Side-chain choices in a minibinder against a SnoaL-like protein

The target was a bacterial SnoaL-like domain-containing protein, possibly one domain of a longer chain, and the binder was a 92-residue helical miniprotein.

Target sequence: MTIEELAKRVQALEDIEAIKQLKATYSEVCDDNYNPKRMLEIFTEDAVWDGGERFGKHTGHKELKEFFTNVGKGLVFGAHFFLQPRVTLTGPTTAKANWYLWQTSTMANGKGVWICGLEDDEYRKGKDGKWRISHMKLTLFYASSYEDGWHKSKWSGLE

Starting binder: LSEAERKALKAEQKRLIAELFKLHDENQALRDRQDEAEDRIEALEKSGGPDAAEEIARAMAEYDEAEQEQRELLARKDAILRRQQEIYAALQ

Predicted complex (target, then binder):
């Protein structure tokens, strides 16, 4: 193995680790009441957050800022766990990944909720050398009230 | 619960939601103050002028003041949330 080949392998591992750290930062920002300023720092300017029919599709920093501001007002407590990472570099500055989401939250009216799903992500490495989320698709398995749980009602958490 | 008691709890819940929204906005302003202080420290560290250490110390104090206000705000937010959880349970 040449030094050049080793450097490429190390860079690939560093990029994968940087993406995992970025998703952990996203989790932290979610648990910081979805802090809109911090969110915009980790999403590309053209990023898409796609929550399907239940949470809608939000494109670009203006729509993302509005979305995260509103979610942060409505969900007053959150613990977001992104589990079982699968990260694939698709080019020198592009990557795809997915994680399971397991989340507990409390709404502004005091309602407890459980949320579980899968997040399919795309990432880009900017000219500044920083990875950012360029596309995120949340596919919900359930969003249940604490009182009912997923086995009684998959959607009672949403109303 | 009587109908009157339920109505009173729902009214309290609504007032506390509004308070939580207000505290959310105030917290964002406190974060902006912290960010401004951090930006000033970074700029002063790069410039390295003769008064940089003293100006950095003032910016750090401004950060600490905003952080202390934030801790008090978050404690208030937690107290409201505890009451909201009680109200929600009582309304079930």
């Amino acid at each position: 193995m040449t030094i050049e080949e080793l450097a490429k392998r190390v860079q690939a591992l560093e990029d994968i680790e940087a993406i995992k750290q970025l998703k952990a930062t996203y989790s932290e920002v979610c648990d910081d009441n979805y802090n809109p300023k911090r969110m915009l720092e980790i999403f590309t300017e053209d990023a898409v957050w796609d929550g399907g029919e239940r949470f809608g599709k939000h494109t670009g920093h203006k729509e993302l800022k509005e979305f995260f501001t509103n979610v942060g007002k409505g969900l007053v407590f959150g613990a977001h766990f992104f589990l079982q990472p699968r990260v694939t570099l698709t080019g020198p500055t592009t990557a795809k990944a997915n994680w399971y989401l397991w989340q507990t939250s409390t709404m502004a009216n005091g309602k407890g909720v459980w949320i579980c799903g899968l997040e399919d992500d795309e990432y880009r490495k900017g000219k500044d050398g920083k990875w950012r989320i360029s596309h995120m698709k949340l596919t919900l398995f359930y969003a249940s009230s604490y009182e009912d749980g997923w086995h009684k009602s998959k959607w009672s958490g949403l109303e | 619960l009587s109908e009157a008691e339920r109505k009173a709890l729902k009214a309290e819940q609504k007032r506390l939601i509004a308070e939580l929204f207000k505290l959310h906005d105030e917290n964002q302003a406190l974060r902006d103050r912290q960010d401004e202080a951090e930006d000033r420290i970074e700029a002063l560290e790069k410039s390295g002028g003769p008064d940089a250490a003293e100006e950095i110390a003032r910016a750090m104090a401004e950060y600490d003041e905003a952080e202390q206000e934030q801790r008090e705000l978050l404690a208030r937010k937690d107290a409201i949330l505890r009451r909201q959880q009680e109200i929600y349970a009582a309304l079930q």

The site included the target's D32 to K37, G72 to V76, and a turn spanning T106 to K111. Nothing here was measured: all structures and effects came from computational prediction. Each step was compared with the parent sequence, meaning the best design up to that point, and all substitutions were in the binder.

1. Q13E, F21L and Q84R together scored far below the parent sequence. Q13 and Q84 had hydrogen-bonded to the target backbone at N109 and A108 respectively, while F21 lay against target K73. Charging both glutamines may have disturbed the hold on that turn, but the variant could not be placed reliably, and no substitution could be singled out.

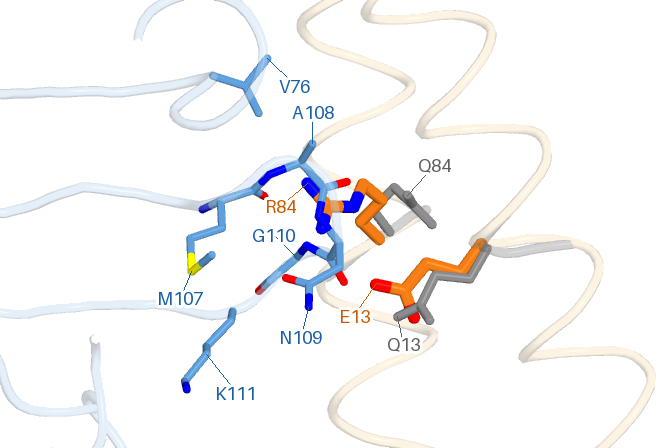
Q84R and Q13E overlaid on the parent's pose near target A108, N109 and G110, with old side chains gray, new ones orange and target residues blue. Throughout, dashed lines are the polar contacts of just the one model drawn; a bond that most other predictions lack is treated as absent in the text.

2. L20I was predicted to be neutral, and the parent sequence stayed. Isoleucine, the same size as leucine, kept the nonpolar contact with target A108. A new hydrogen bond from binder H24 to target N33 brought no evident benefit.

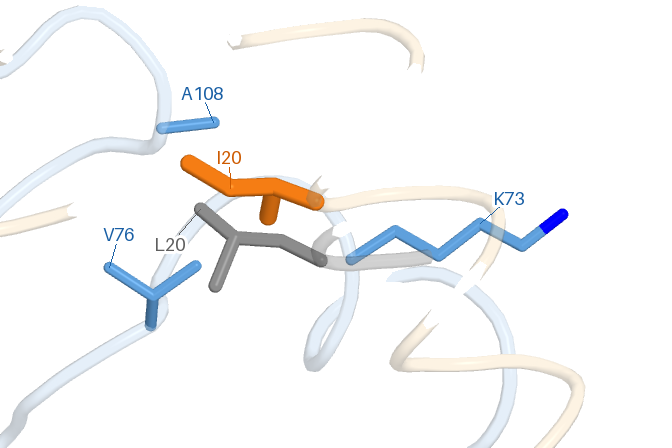
L20I with target K73, V76 and A108.

3. The predicted effect of Q13R, D25Q and Q85E was strongly negative. Q13 had bonded to the backbone of target N109, D25 had formed a salt bridge with target K73, and Q85 had only grazed the target. All three substitutions altered charge, but without a dependable model of the complex the cause remained open.

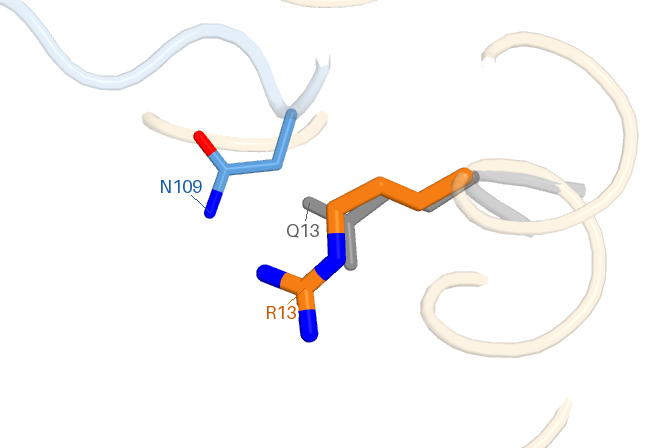
Q13R overlaid on the parent's pose beside target N109.

4. Q85F gave a poorer predicted binder. Glutamine had brushed target T106 and G110, whereas phenylalanine brushed only G110, and binder L81 lost its contact with T106. The bulky ring may have unsettled the neighboring packing, despite new hydrogen bonds elsewhere.

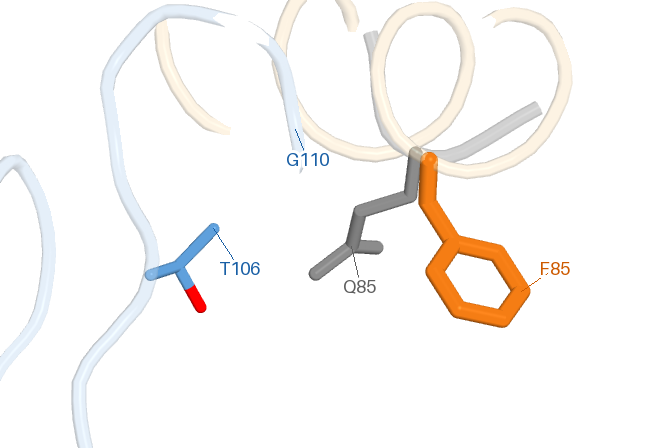
Q85F with target T106 and G110.

5. L20V was predicted to be deleterious. The steady contact with target A108 gave way to glancing ones with K73, V76 and A108, and binder L81 again lost target T106. Since isoleucine had been tolerated, valine's shorter reach was a likelier problem than its branching.

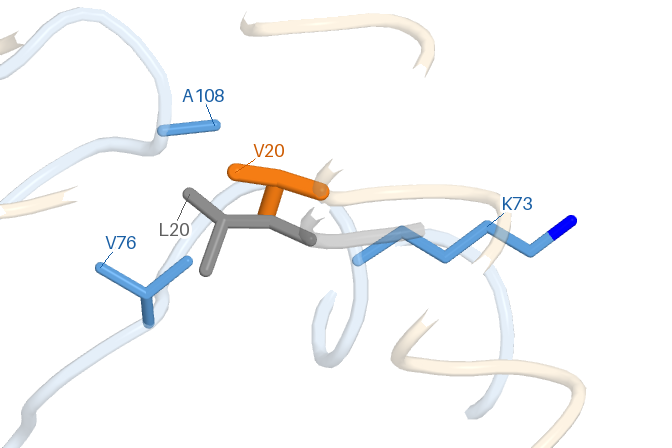
L20V with target K73, V76 and A108.

6. D78Y scored far below the parent sequence, and no trustworthy binding arrangement emerged. D78 had made no consistent contact with the target, so the contacts did not explain the drop. A large ring may simply not have fitted there.

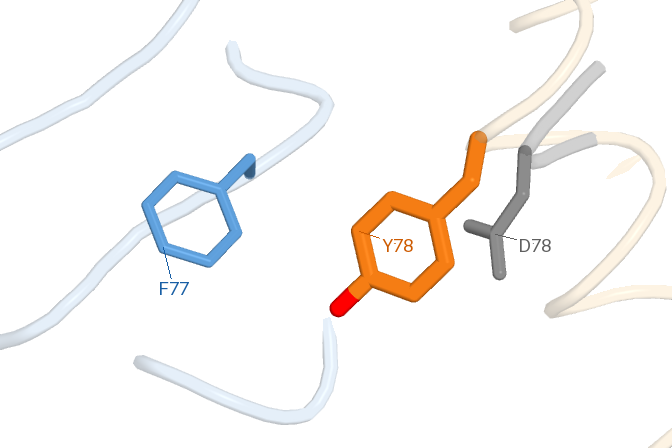
D78Y overlaid on the parent's pose near target F77.

7. With L81A, the predicted effect was negative. Leucine had rested against target V76 and T106, while alanine scarcely reached V76. Its lone methyl group probably left this largely nonpolar patch underfilled.

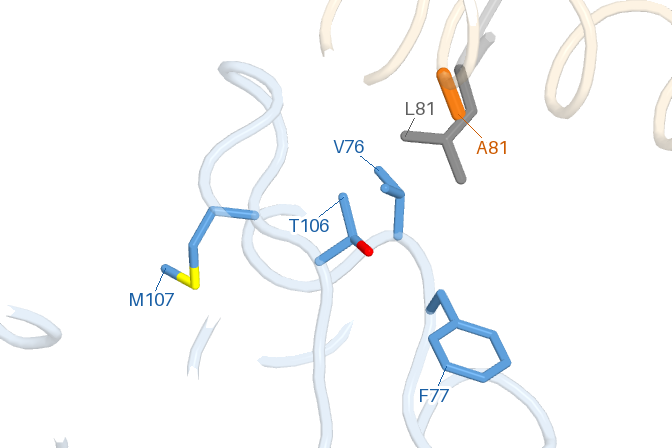
L81A with target V76, F77, T106 and M107.

8. Q13S, H24T and Q84E made a much poorer predicted binder, with no reliable placement on the target. Serine was shorter than the glutamine that had reached target N109, threonine lacked the ring that had covered target G72 and K73, and glutamate could not normally donate a hydrogen bond to the A108 backbone. Any of these could have contributed.

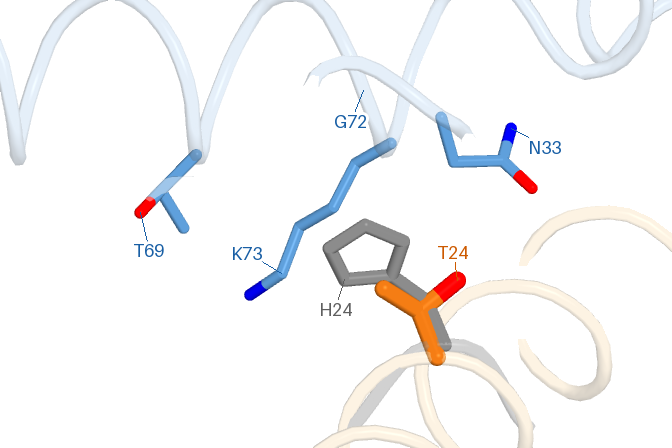
H24T overlaid on the parent's pose with target N33, T69, G72 and K73.

9. The combination of L20V, L81V and Q85S scored below the parent sequence. Both valines contacted target V76, but the leucines' contacts with A108 and T106 were gone, and binder Q84 no longer lay against target N109. S85 remained marginal, like the glutamine. L20V had scored poorly alone and might have accounted for the decline.

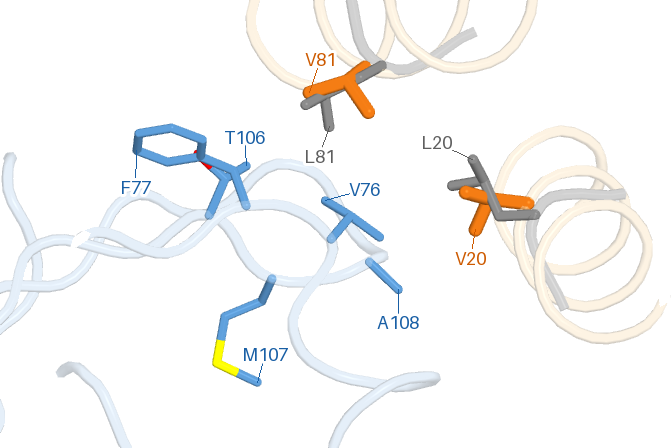
L81V and L20V with target V76, T106 and A108.

10. R31Y was a better predicted binder and became the parent sequence. Arginine had formed a salt bridge with target D32, bonded to its backbone and touched N35. Tyrosine kept the backbone bond and the N35 contact, replaced the salt bridge with a hydrogen bond, and also reached target P36. A flat ring with a hydroxyl apparently suited this loop better than a flexible, charged chain, even though binder D25 lost its salt bridge to target K73.

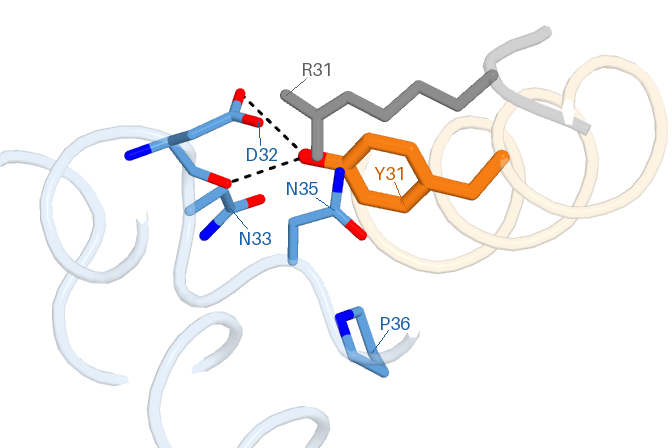
R31Y with target D32, N33, N35 and P36.

11. Adding Q28M, Q84N and Q85V was predicted to be beneficial, and all three were carried forward. In the parent's model, Q28 touched target T69; methionine covered both T69 and P36, although binder Y31 gave up P36. The shorter N84 preserved the bond to the target's A108 backbone and the contact with N109. Position 85 shifted from target T106 to G110, and binder L81 gained target A108, while binder K77 lost its bond to target N33. Closer nonpolar packing could explain the gain, but no substitution was tested alone.

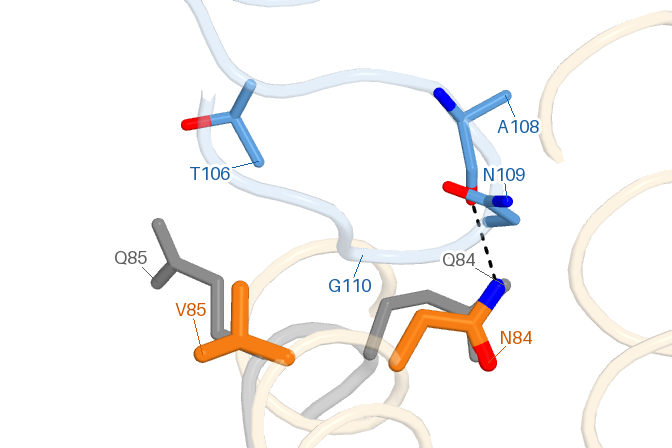
Q84N and Q85V with target T106, A108, N109 and G110.

12. D35G, A53P and L81V together scored about level with the parent sequence, which was retained. Glycine gave up the salt bridge to target K37, and position 53 had no lasting target contact before or after. V81 kept target V76 but lost T106 and A108, while binder K77 gained V76. In this combination, valine seemed to supply enough nonpolar bulk.

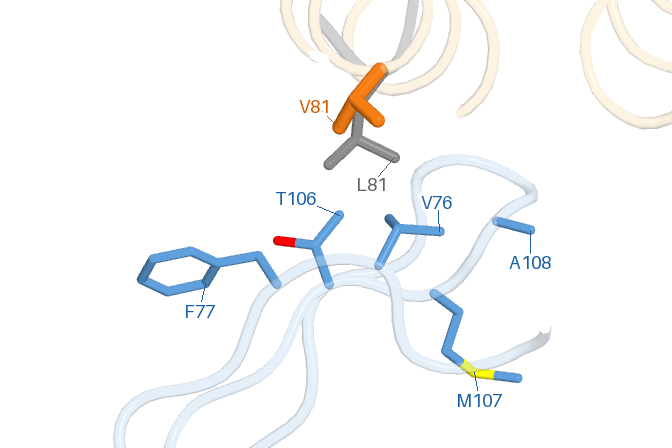
L81V with target V76, T106 and A108.

13. F21Y had a neutral predicted effect and was not kept. Either ring lay against target K73, presumably along the lysine's hydrocarbon stem, and the added hydroxyl found no hydrogen-bond partner on the target.

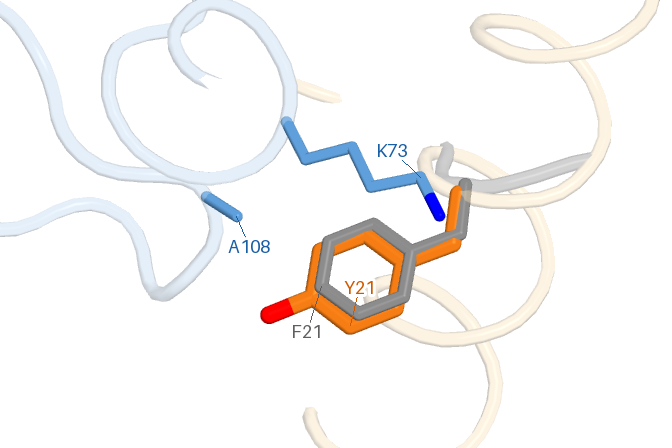
F21Y with target K73 and A108.

14. D35G alone was also predicted to be neutral, leaving the parent sequence in place. The salt bridge and packing with target K37 dwindled to a faint touch, while binder Y31 settled against target D32. That bridge seemed dispensable, perhaps because water competes well for such charges or because binder D39 also paired with K37 in the parent.

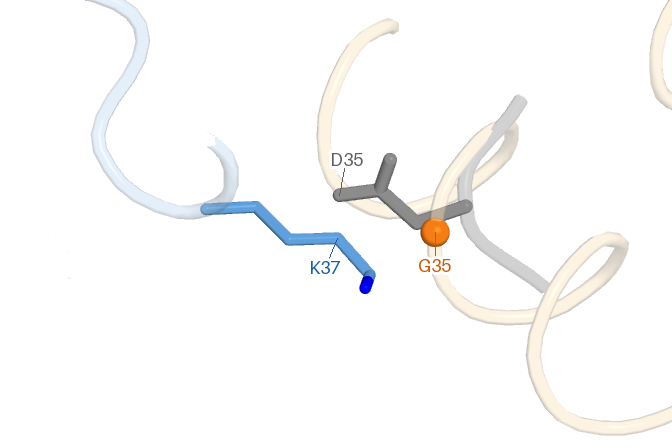
D35G with target K37.

15. I17F scored below the parent sequence. Both side chains contacted target A108 and N109, so the contacts alone did not account for the difference. The compact isoleucine may have matched the turn's shape better than a rigid ring.

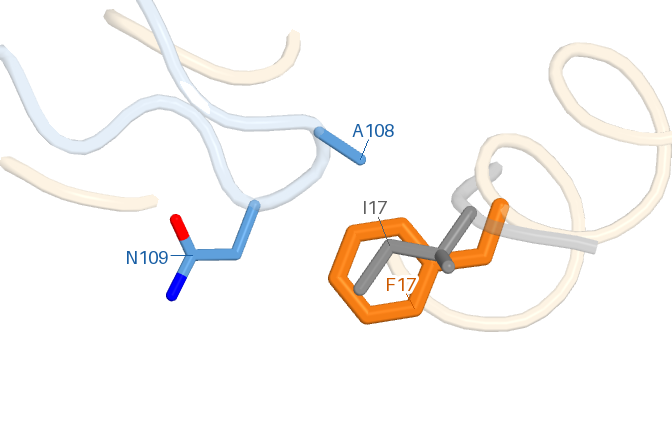
I17F with target A108 and N109.

16. F21Y, D25Y and D39E were predicted to be strongly deleterious, and the variant's position on the target was uncertain. F21 had lain against target K73, D25 had only skimmed it, and D39 had paired with target K37. Because F21Y alone was neutral, suspicion fell on the other two or on the combination, with crowding by two tyrosines near K73 one possibility.

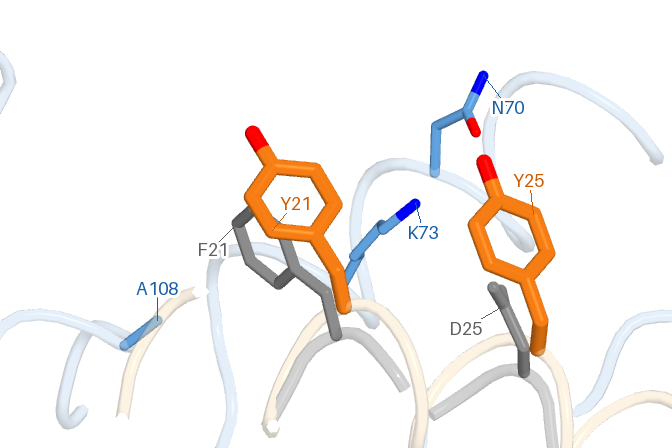
F21Y and D25Y overlaid on the parent's pose with target N70, K73 and A108.

The best design came from step 11 and carried Q28M, R31Y, Q84N and Q85V. It was a far better predicted binder than the starting design, with a confidently modelled interface.

Final binder: LSEAERKALKAEQKRLIAELFKLHDENMALYDRQDEAEDRIEALEKSGGPDAAEEIARAMAEYDEAEQEQRELLARKDAILRRNVEIYAALQ

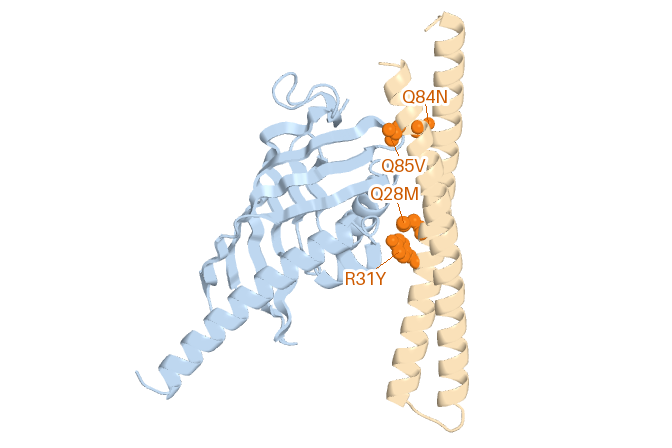
The final complex, with the target pale blue, the binder pale orange and side chains that differ from the start as orange spheres.

Overall, the predictions favored a close fit around the target's T106 to K111 turn. On the binder, that meant isoleucine over phenylalanine at 17, leucine or isoleucine at 20, and leucine at 81, where valine was tolerated in one combination. Neutral amides at 13 and 84 bonded to the turn's backbone, while V85 and the unvaried Y88 covered target G110. Further along, the favored binder had an aromatic ring at 21 and H24 against target K73, M28 over target P36 and T69, and Y31 hydrogen-bonded to target D32. Support for M28, N84 and V85 came only as a group, and the D35 salt bridge appeared optional.

The predictions argued against valine at 20, alanine at 81, and the large rings tried at 17, 78 and 85. Replacing Q13 or D25, or putting a charge at 84, also called for caution, although those substitutions appeared only in combinations.